Scientist: The target is a PepSY domain-containing protein from Pseudomonadota: MKPYQPVASHVRERLEIAALVAERLDLQWADEVSDQAYMARVEPREVVEQDGRVYLLARDAQGAELRIRLDLIRNLPMPVK

The starting binder is an antibody Fv, numbered sequentially along each chain: VH: QVQLQESGPGLVKPSETLSLTCTVSGFSISFRSLHWVRQAPGKGLEWLGVILPSGRTRYNTPFTSRLTISVDTSKNQFSLKLSSVTAADTAVYYCARSRSSVLGHWGQGTLVTVSS VL: EIVLTQSPDFQSVTPKEKVTITCRASQSVEKRVHWYQQKPDQSPKLLIKHGSQLESGIPSRFSGSGSGTDFTLTINSLEAEDAATYYCQQVYQLPFTFGQGTKLEIK

Where does it sit?

Colleague: Mostly against a helix carrying target Glu13, Glu16, Ile17, Leu20 and Val21. Heavy CDR-H2 meets the glutamates, while light CDR-L3 covers the hydrophobic end. Heavy CDR-H1 and CDR-H3 reach a target strand bearing Arg45 and Glu46, and light CDR-L1 meets a target loop at Ala22 and Arg24. All structures and binding effects here come from computation, not experiment.

Scientist: Where does heavy S101P with light Y92I stand relative to the start?

Colleague: About level in predicted binding, so the start remains the current lead. In CDR-H3, Ser101 only grazes target Ala19 and Leu20, whereas proline rests against Val21 and Ala22. Light position 92 hardly reaches target Val21 either way. Salt bridges to target Glu46 and Arg24 disappear, perhaps cancelling the added packing.

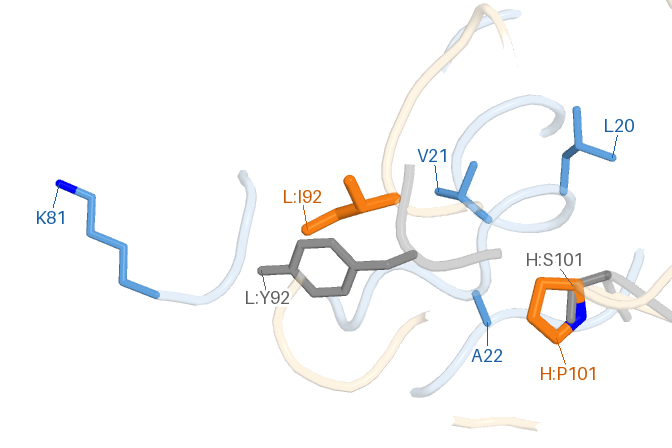
Heavy S101P and light Y92I, with old side chains gray, new ones orange, and target Leu20, Val21, Ala22 and Lys81 blue. Dashes in these pictures mark polar contacts in a single prediction; the text follows the consensus of the predictions, so the two can differ.

Scientist: What's the likely effect of heavy R56A with heavy R99K?

Colleague: A predicted gain, and both carry forward. In CDR-H2, Ala56 still touches target Glu13 but lacks arginine's salt bridge. In CDR-H3, Lys99 trades a salt bridge with target Glu46 for packing, and the close approach of like charges at target Arg45 disappears. That relief may help, but neither substitution can be credited alone.

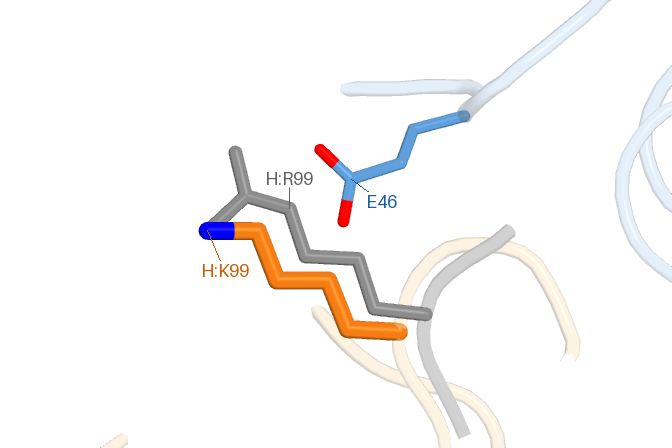
Heavy R99K beside target Glu46.

Scientist: So if I introduce heavy R58K and light F96V, does binding go down?

Colleague: No, it is predicted to hold about steady, and neither is kept. Heavy Lys58 loses arginine's salt bridge to target Glu13 and most of its contact with Ile17. The smaller light Val96 lets go of target Leu20 and Val21. New backbone hydrogen bonds from CDR-H3 to target Ala19 and Arg45 may compensate.

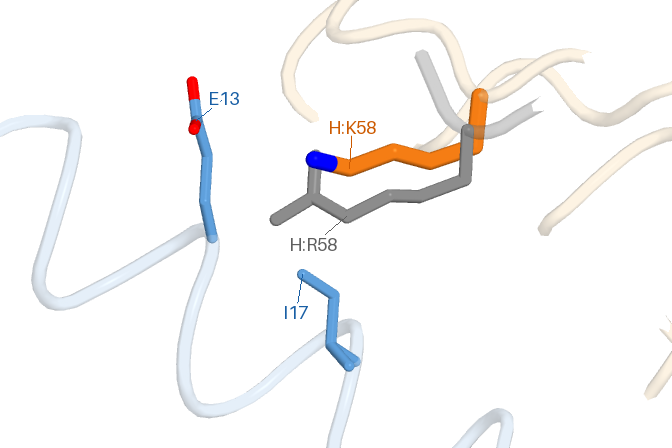
Heavy R58K with target Glu13 and Ile17.

Scientist: True or false: relative to the current lead, heavy S54T would favor binding.

Colleague: False; it is expected to disfavor binding. Ser54 in CDR-H2 lies against target Arg12 and hydrogen-bonds to Glu16 through both backbone and side chain. Threonine keeps all of this, so the contacts don't explain the loss. Its branched side chain may fit the loop less comfortably.

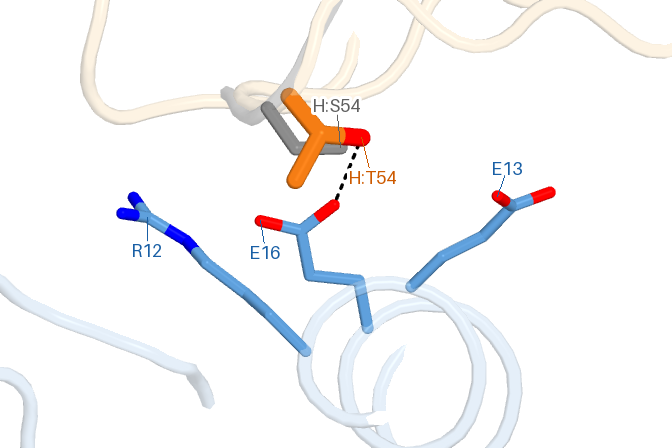
Heavy S54T with target Arg12, Glu13 and Glu16.

Scientist: Choose one label for heavy S54K: beneficial, detrimental, or neutral.

Colleague: Detrimental, as modelled. Lysine reaches target Glu49 for a salt bridge, but gives up both hydrogen bonds to Glu16 and brings positive charge beside Arg12. Those costs seem to outweigh the new bridge.

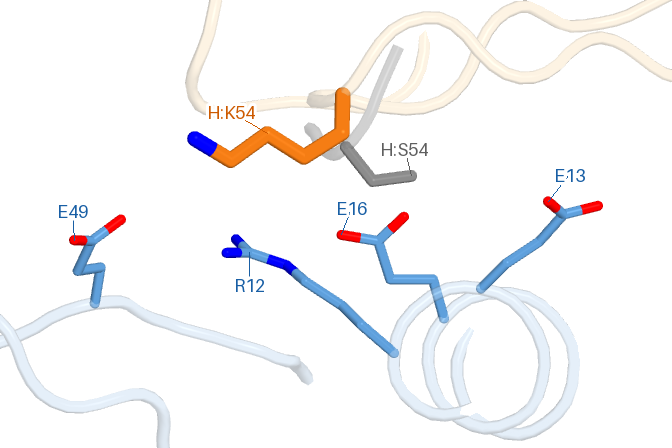
Heavy S54K among target Arg12, Glu13, Glu16 and Glu49.

Scientist: Is the light R32F variant a gain or a loss, in your view?

Colleague: A loss, by prediction. Arg32 in CDR-L1 hydrogen-bonds to the backbone of target Val21 and Ala22. Phenylalanine keeps the packing against Ala22 and removes a like charge near target Arg24, but its rigid ring apparently fits too poorly to repay the lost bonds.

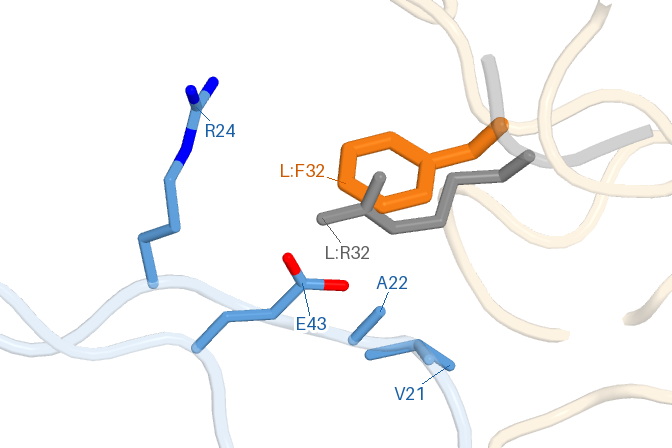
Light R32F with target Val21, Ala22, Arg24 and Glu43.

Scientist: Where does heavy F31Y stand against the current lead?

Colleague: Roughly level in the predictions, so it is not adopted. Phe31 in CDR-H1 only brushes target Glu49 in the current lead. Tyrosine makes fuller contact there, which seems to add little.

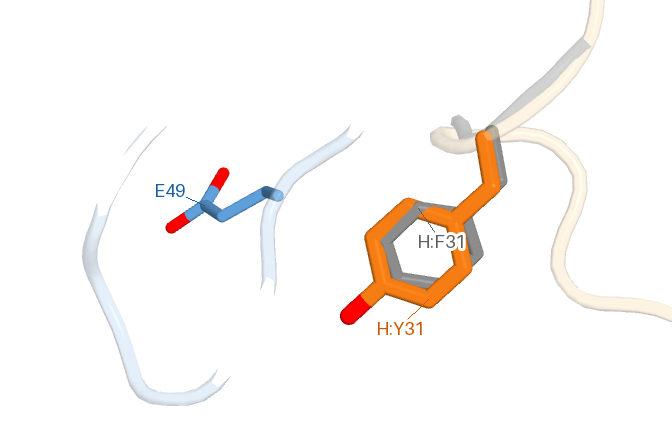
Heavy F31Y beside target Glu49.

Scientist: What's the likely effect of heavy L52K with heavy P53R?

Colleague: A loss in computed binding. In CDR-H2, Leu52 lies across target Glu16 and Ile17, with Pro53 also against Glu16. The variant docks differently: Lys52 meets target Leu20 and the Arg45 backbone, while Arg53 finds no lasting partner. Despite the nearby glutamates, two long, positive side chains seem a poor replacement for compact packing.

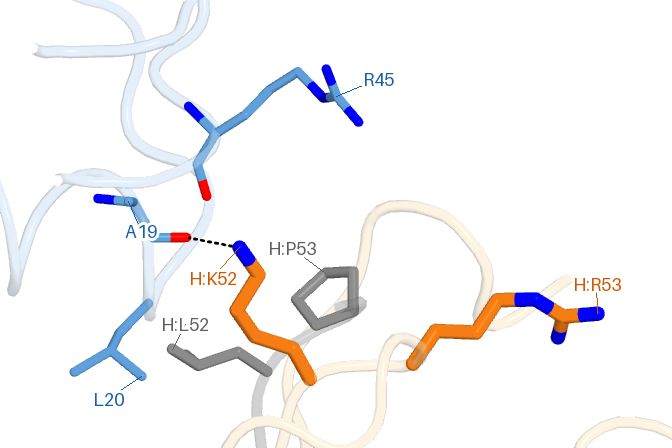
Heavy L52K and P53R with target Ala19, Leu20 and Arg45, the old binder laid onto the new pose.

Scientist: If I introduce heavy F31S, does binding go down?

Colleague: No, predicted binding goes up, and Ser31 joins the current lead. Phenylalanine skims target Glu49 and serine skims Glu46, so the contacts offer no clear reason. Possibly a small polar residue suits this edge better than an underused aromatic ring.

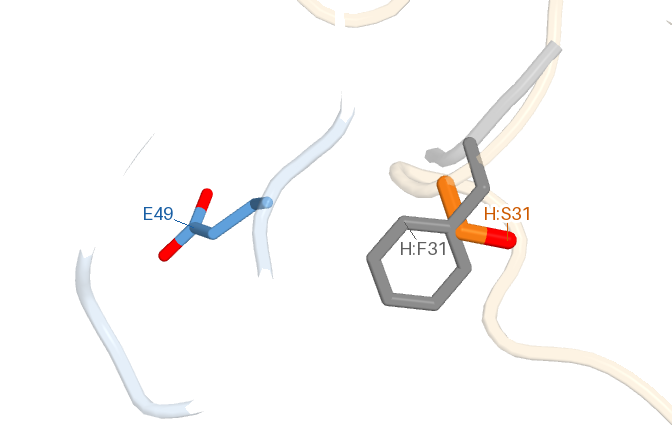
Heavy F31S near target Glu49.

Scientist: True or false: heavy S33P with heavy R58H would favor binding.

Colleague: False; the pair is predicted to weaken it. In CDR-H1, Ser33 has no stable contact, while proline meets target Leu20. His58 rests on target Ile17, as arginine does in this lead, and light Arg32 gains a salt bridge to target Glu43. These contacts leave the loss unexplained, and either substitution could be responsible.

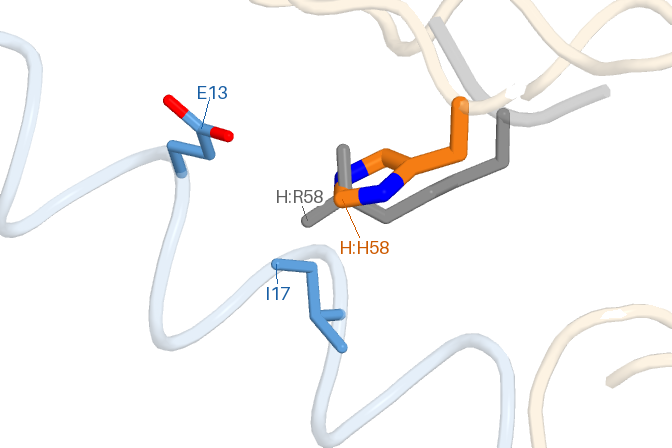
Heavy R58H with target Glu13 and Ile17.

Scientist: Is light R32L beneficial, detrimental, or neutral?

Colleague: Beneficial in the predictions, and it carries forward. Going in, Arg32 hydrogen-bonds to the backbone of target Leu20 and leans on Val21 and Ala22. Leucine keeps only the Ala22 contact. Since phenylalanine fares worse than arginine, removing charge cannot be the whole story; a moderately sized aliphatic group may simply fit this loop better.

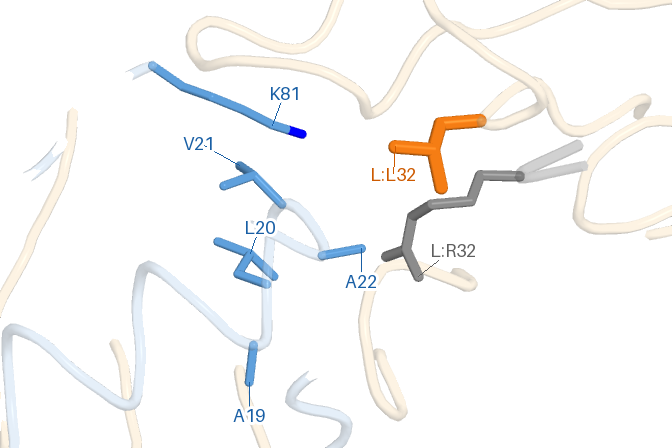
Light R32L with target Ala19, Leu20, Val21, Ala22 and Lys81.

Scientist: Is heavy S54P a gain or a loss?

Colleague: A large predicted loss. Proline has neither a backbone NH nor a hydroxyl, and both of serine's hydrogen bonds to target Glu16 vanish. It sits against target Ser9 and Glu13 instead of Arg12, and its ring may also distort CDR-H2.

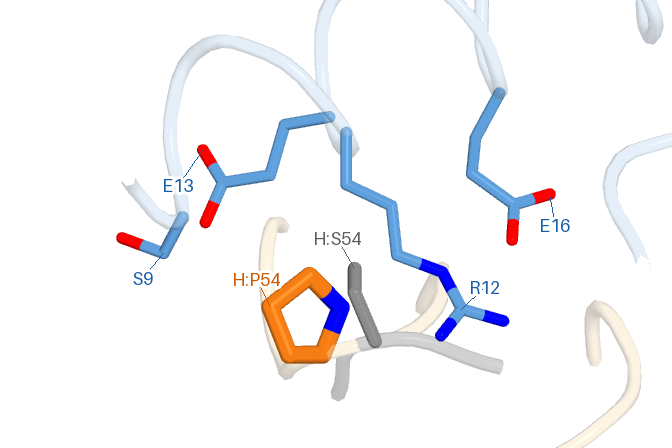
Heavy S54P with target Ser9, Arg12, Glu13 and Glu16.

Scientist: Where does heavy R58H with light Q93E stand?

Colleague: Far behind the current lead in modelled binding. Here heavy Arg58 forms a salt bridge with target Glu13, which the shorter, mostly neutral histidine loses while staying on Ile17. Heavy Leu52 also slips off Ile17. Light position 93 in CDR-L3 scarcely touches target Val21 either way, so the lost bridge is a plausible cause, though the added negative charge could contribute.

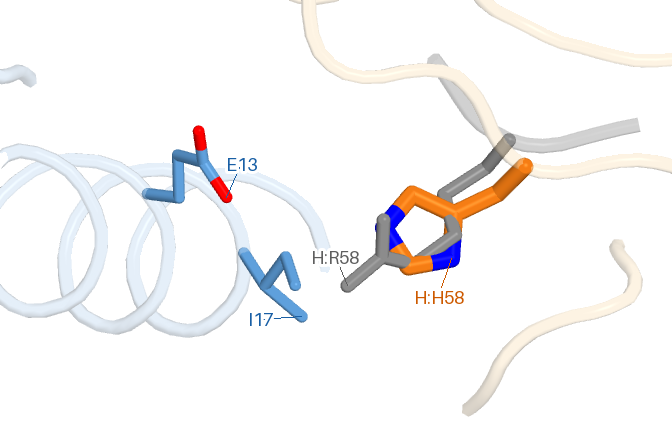
Heavy R58H beside target Glu13 and Ile17.

Scientist: What's the likely effect of heavy S31H with light Q93L?

Colleague: No real change is predicted, and neither is kept. Heavy His31, like serine, only grazes target Glu46. Light Leu93 swaps glutamine's faint contact with target Val21 for packing against Lys81. Both positions look peripheral, although opposing effects could be cancelling.

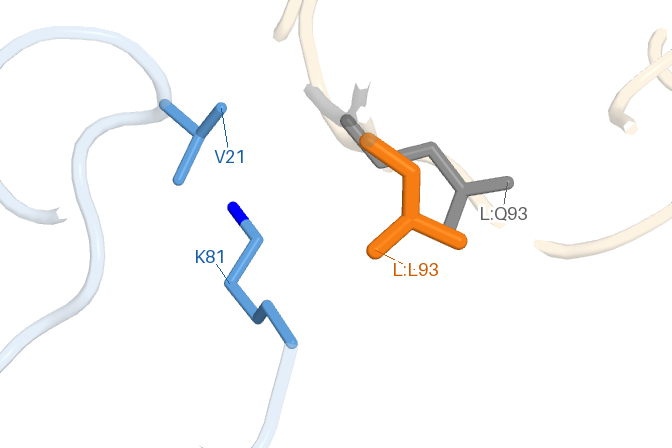
Light Q93L with target Val21 and Lys81.

Scientist: And if I introduce heavy V102T, does binding drop?

Colleague: No, it is expected to stay much the same, and the current lead stands. Neither residue at this CDR-H3 position keeps contact with the target, so exchanging a methyl for a hydroxyl probably matters little to the interface.

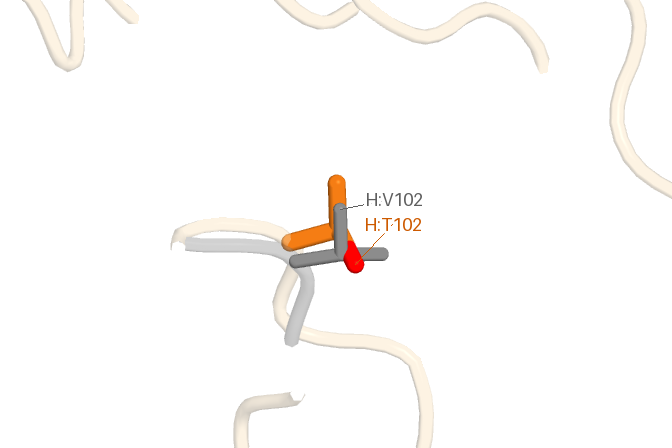
Heavy V102T, with no target residue close enough to draw.

Scientist: True or false: heavy R58A with light F96M would favor binding.

Colleague: False; predicted binding falls sharply. Heavy Ala58 loses both the salt bridge to target Glu13 and the packing on Ile17, while light Met96 covers target Leu20 as phenylalanine does. That points toward position 58 without isolating it. The earlier Lys58 variant also loses the bridge yet stays level, perhaps thanks to its new backbone bonds.

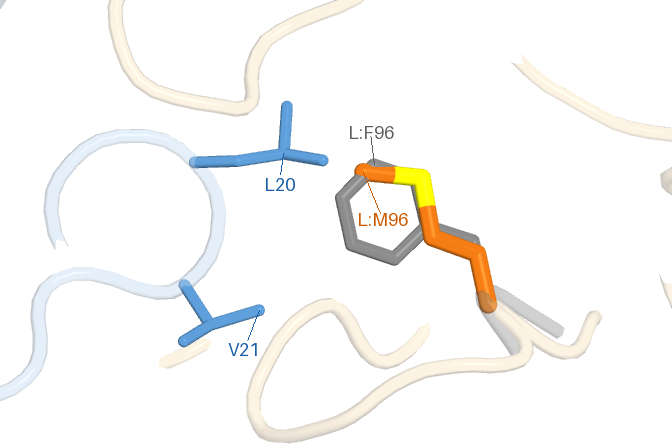
Light F96M with target Leu20 and Val21.

Scientist: Choose a label for light L32N: beneficial, detrimental, or neutral.

Colleague: Detrimental, as computed. Leucine sits against target Ala22, whereas polar asparagine loses that contact and only brushes Val21. This fits a preference for aliphatic packing here.

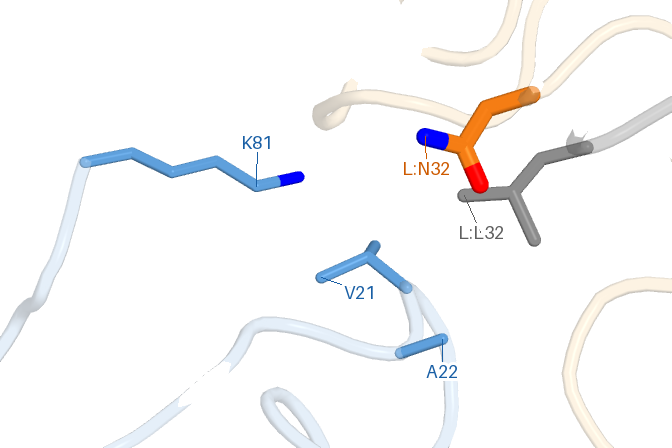
Light L32N with target Val21, Ala22 and Lys81.

Scientist: Which design comes out best overall?

Colleague: The one carrying heavy F31S, R56A and R99K with light R32L. It is predicted to bind far better than the start, with a confidently modelled interface: VH: QVQLQESGPGLVKPSETLSLTCTVSGFSISSRSLHWVRQAPGKGLEWLGVILPSGATRYNTPFTSRLTISVDTSKNQFSLKLSSVTAADTAVYYCARSKSSVLGHWGQGTLVTVSS VL: EIVLTQSPDFQSVTPKEKVTITCRASQSVEKLVHWYQQKPDQSPKLLIKHGSQLESGIPSRFSGSGSGTDFTLTINSLEAEDAATYYCQQVYQLPFTFGQGTKLEIK

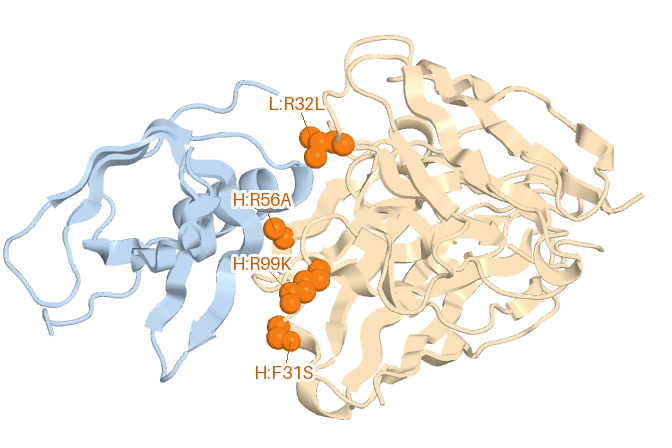
The whole final complex, with the target pale blue, the binder pale orange and side chains that differ from the start as orange spheres.

Scientist: So what does this target want from a binder?

Colleague: The predictions favor a closely fitted heavy CDR-H2 on the helix: Leu52 and Pro53 for compact packing, Ser54 for hydrogen bonds to target Glu16, and probably Arg58 to span Glu13 and Ile17. Heavy Ala56 and Lys99 are favored as a pair, with Lys99 and heavy Arg32 meeting target Glu46. At heavy 31, serine is preferred to phenylalanine.

On the light chain, hydrophobic Leu94 and Phe96 cover target Leu20, and aliphatic Leu32 suits target Ala22. Light Glu30 pairs with target Arg24, and light Tyr92 holds target Lys81.

The predictions argue against replacing heavy Ser54, especially with proline, against putting long positive residues at heavy 52 and 53 together, and against phenylalanine or asparagine at light 32. Shortening heavy Arg58 to histidine or alanine also looks risky, though that evidence comes only from paired substitutions.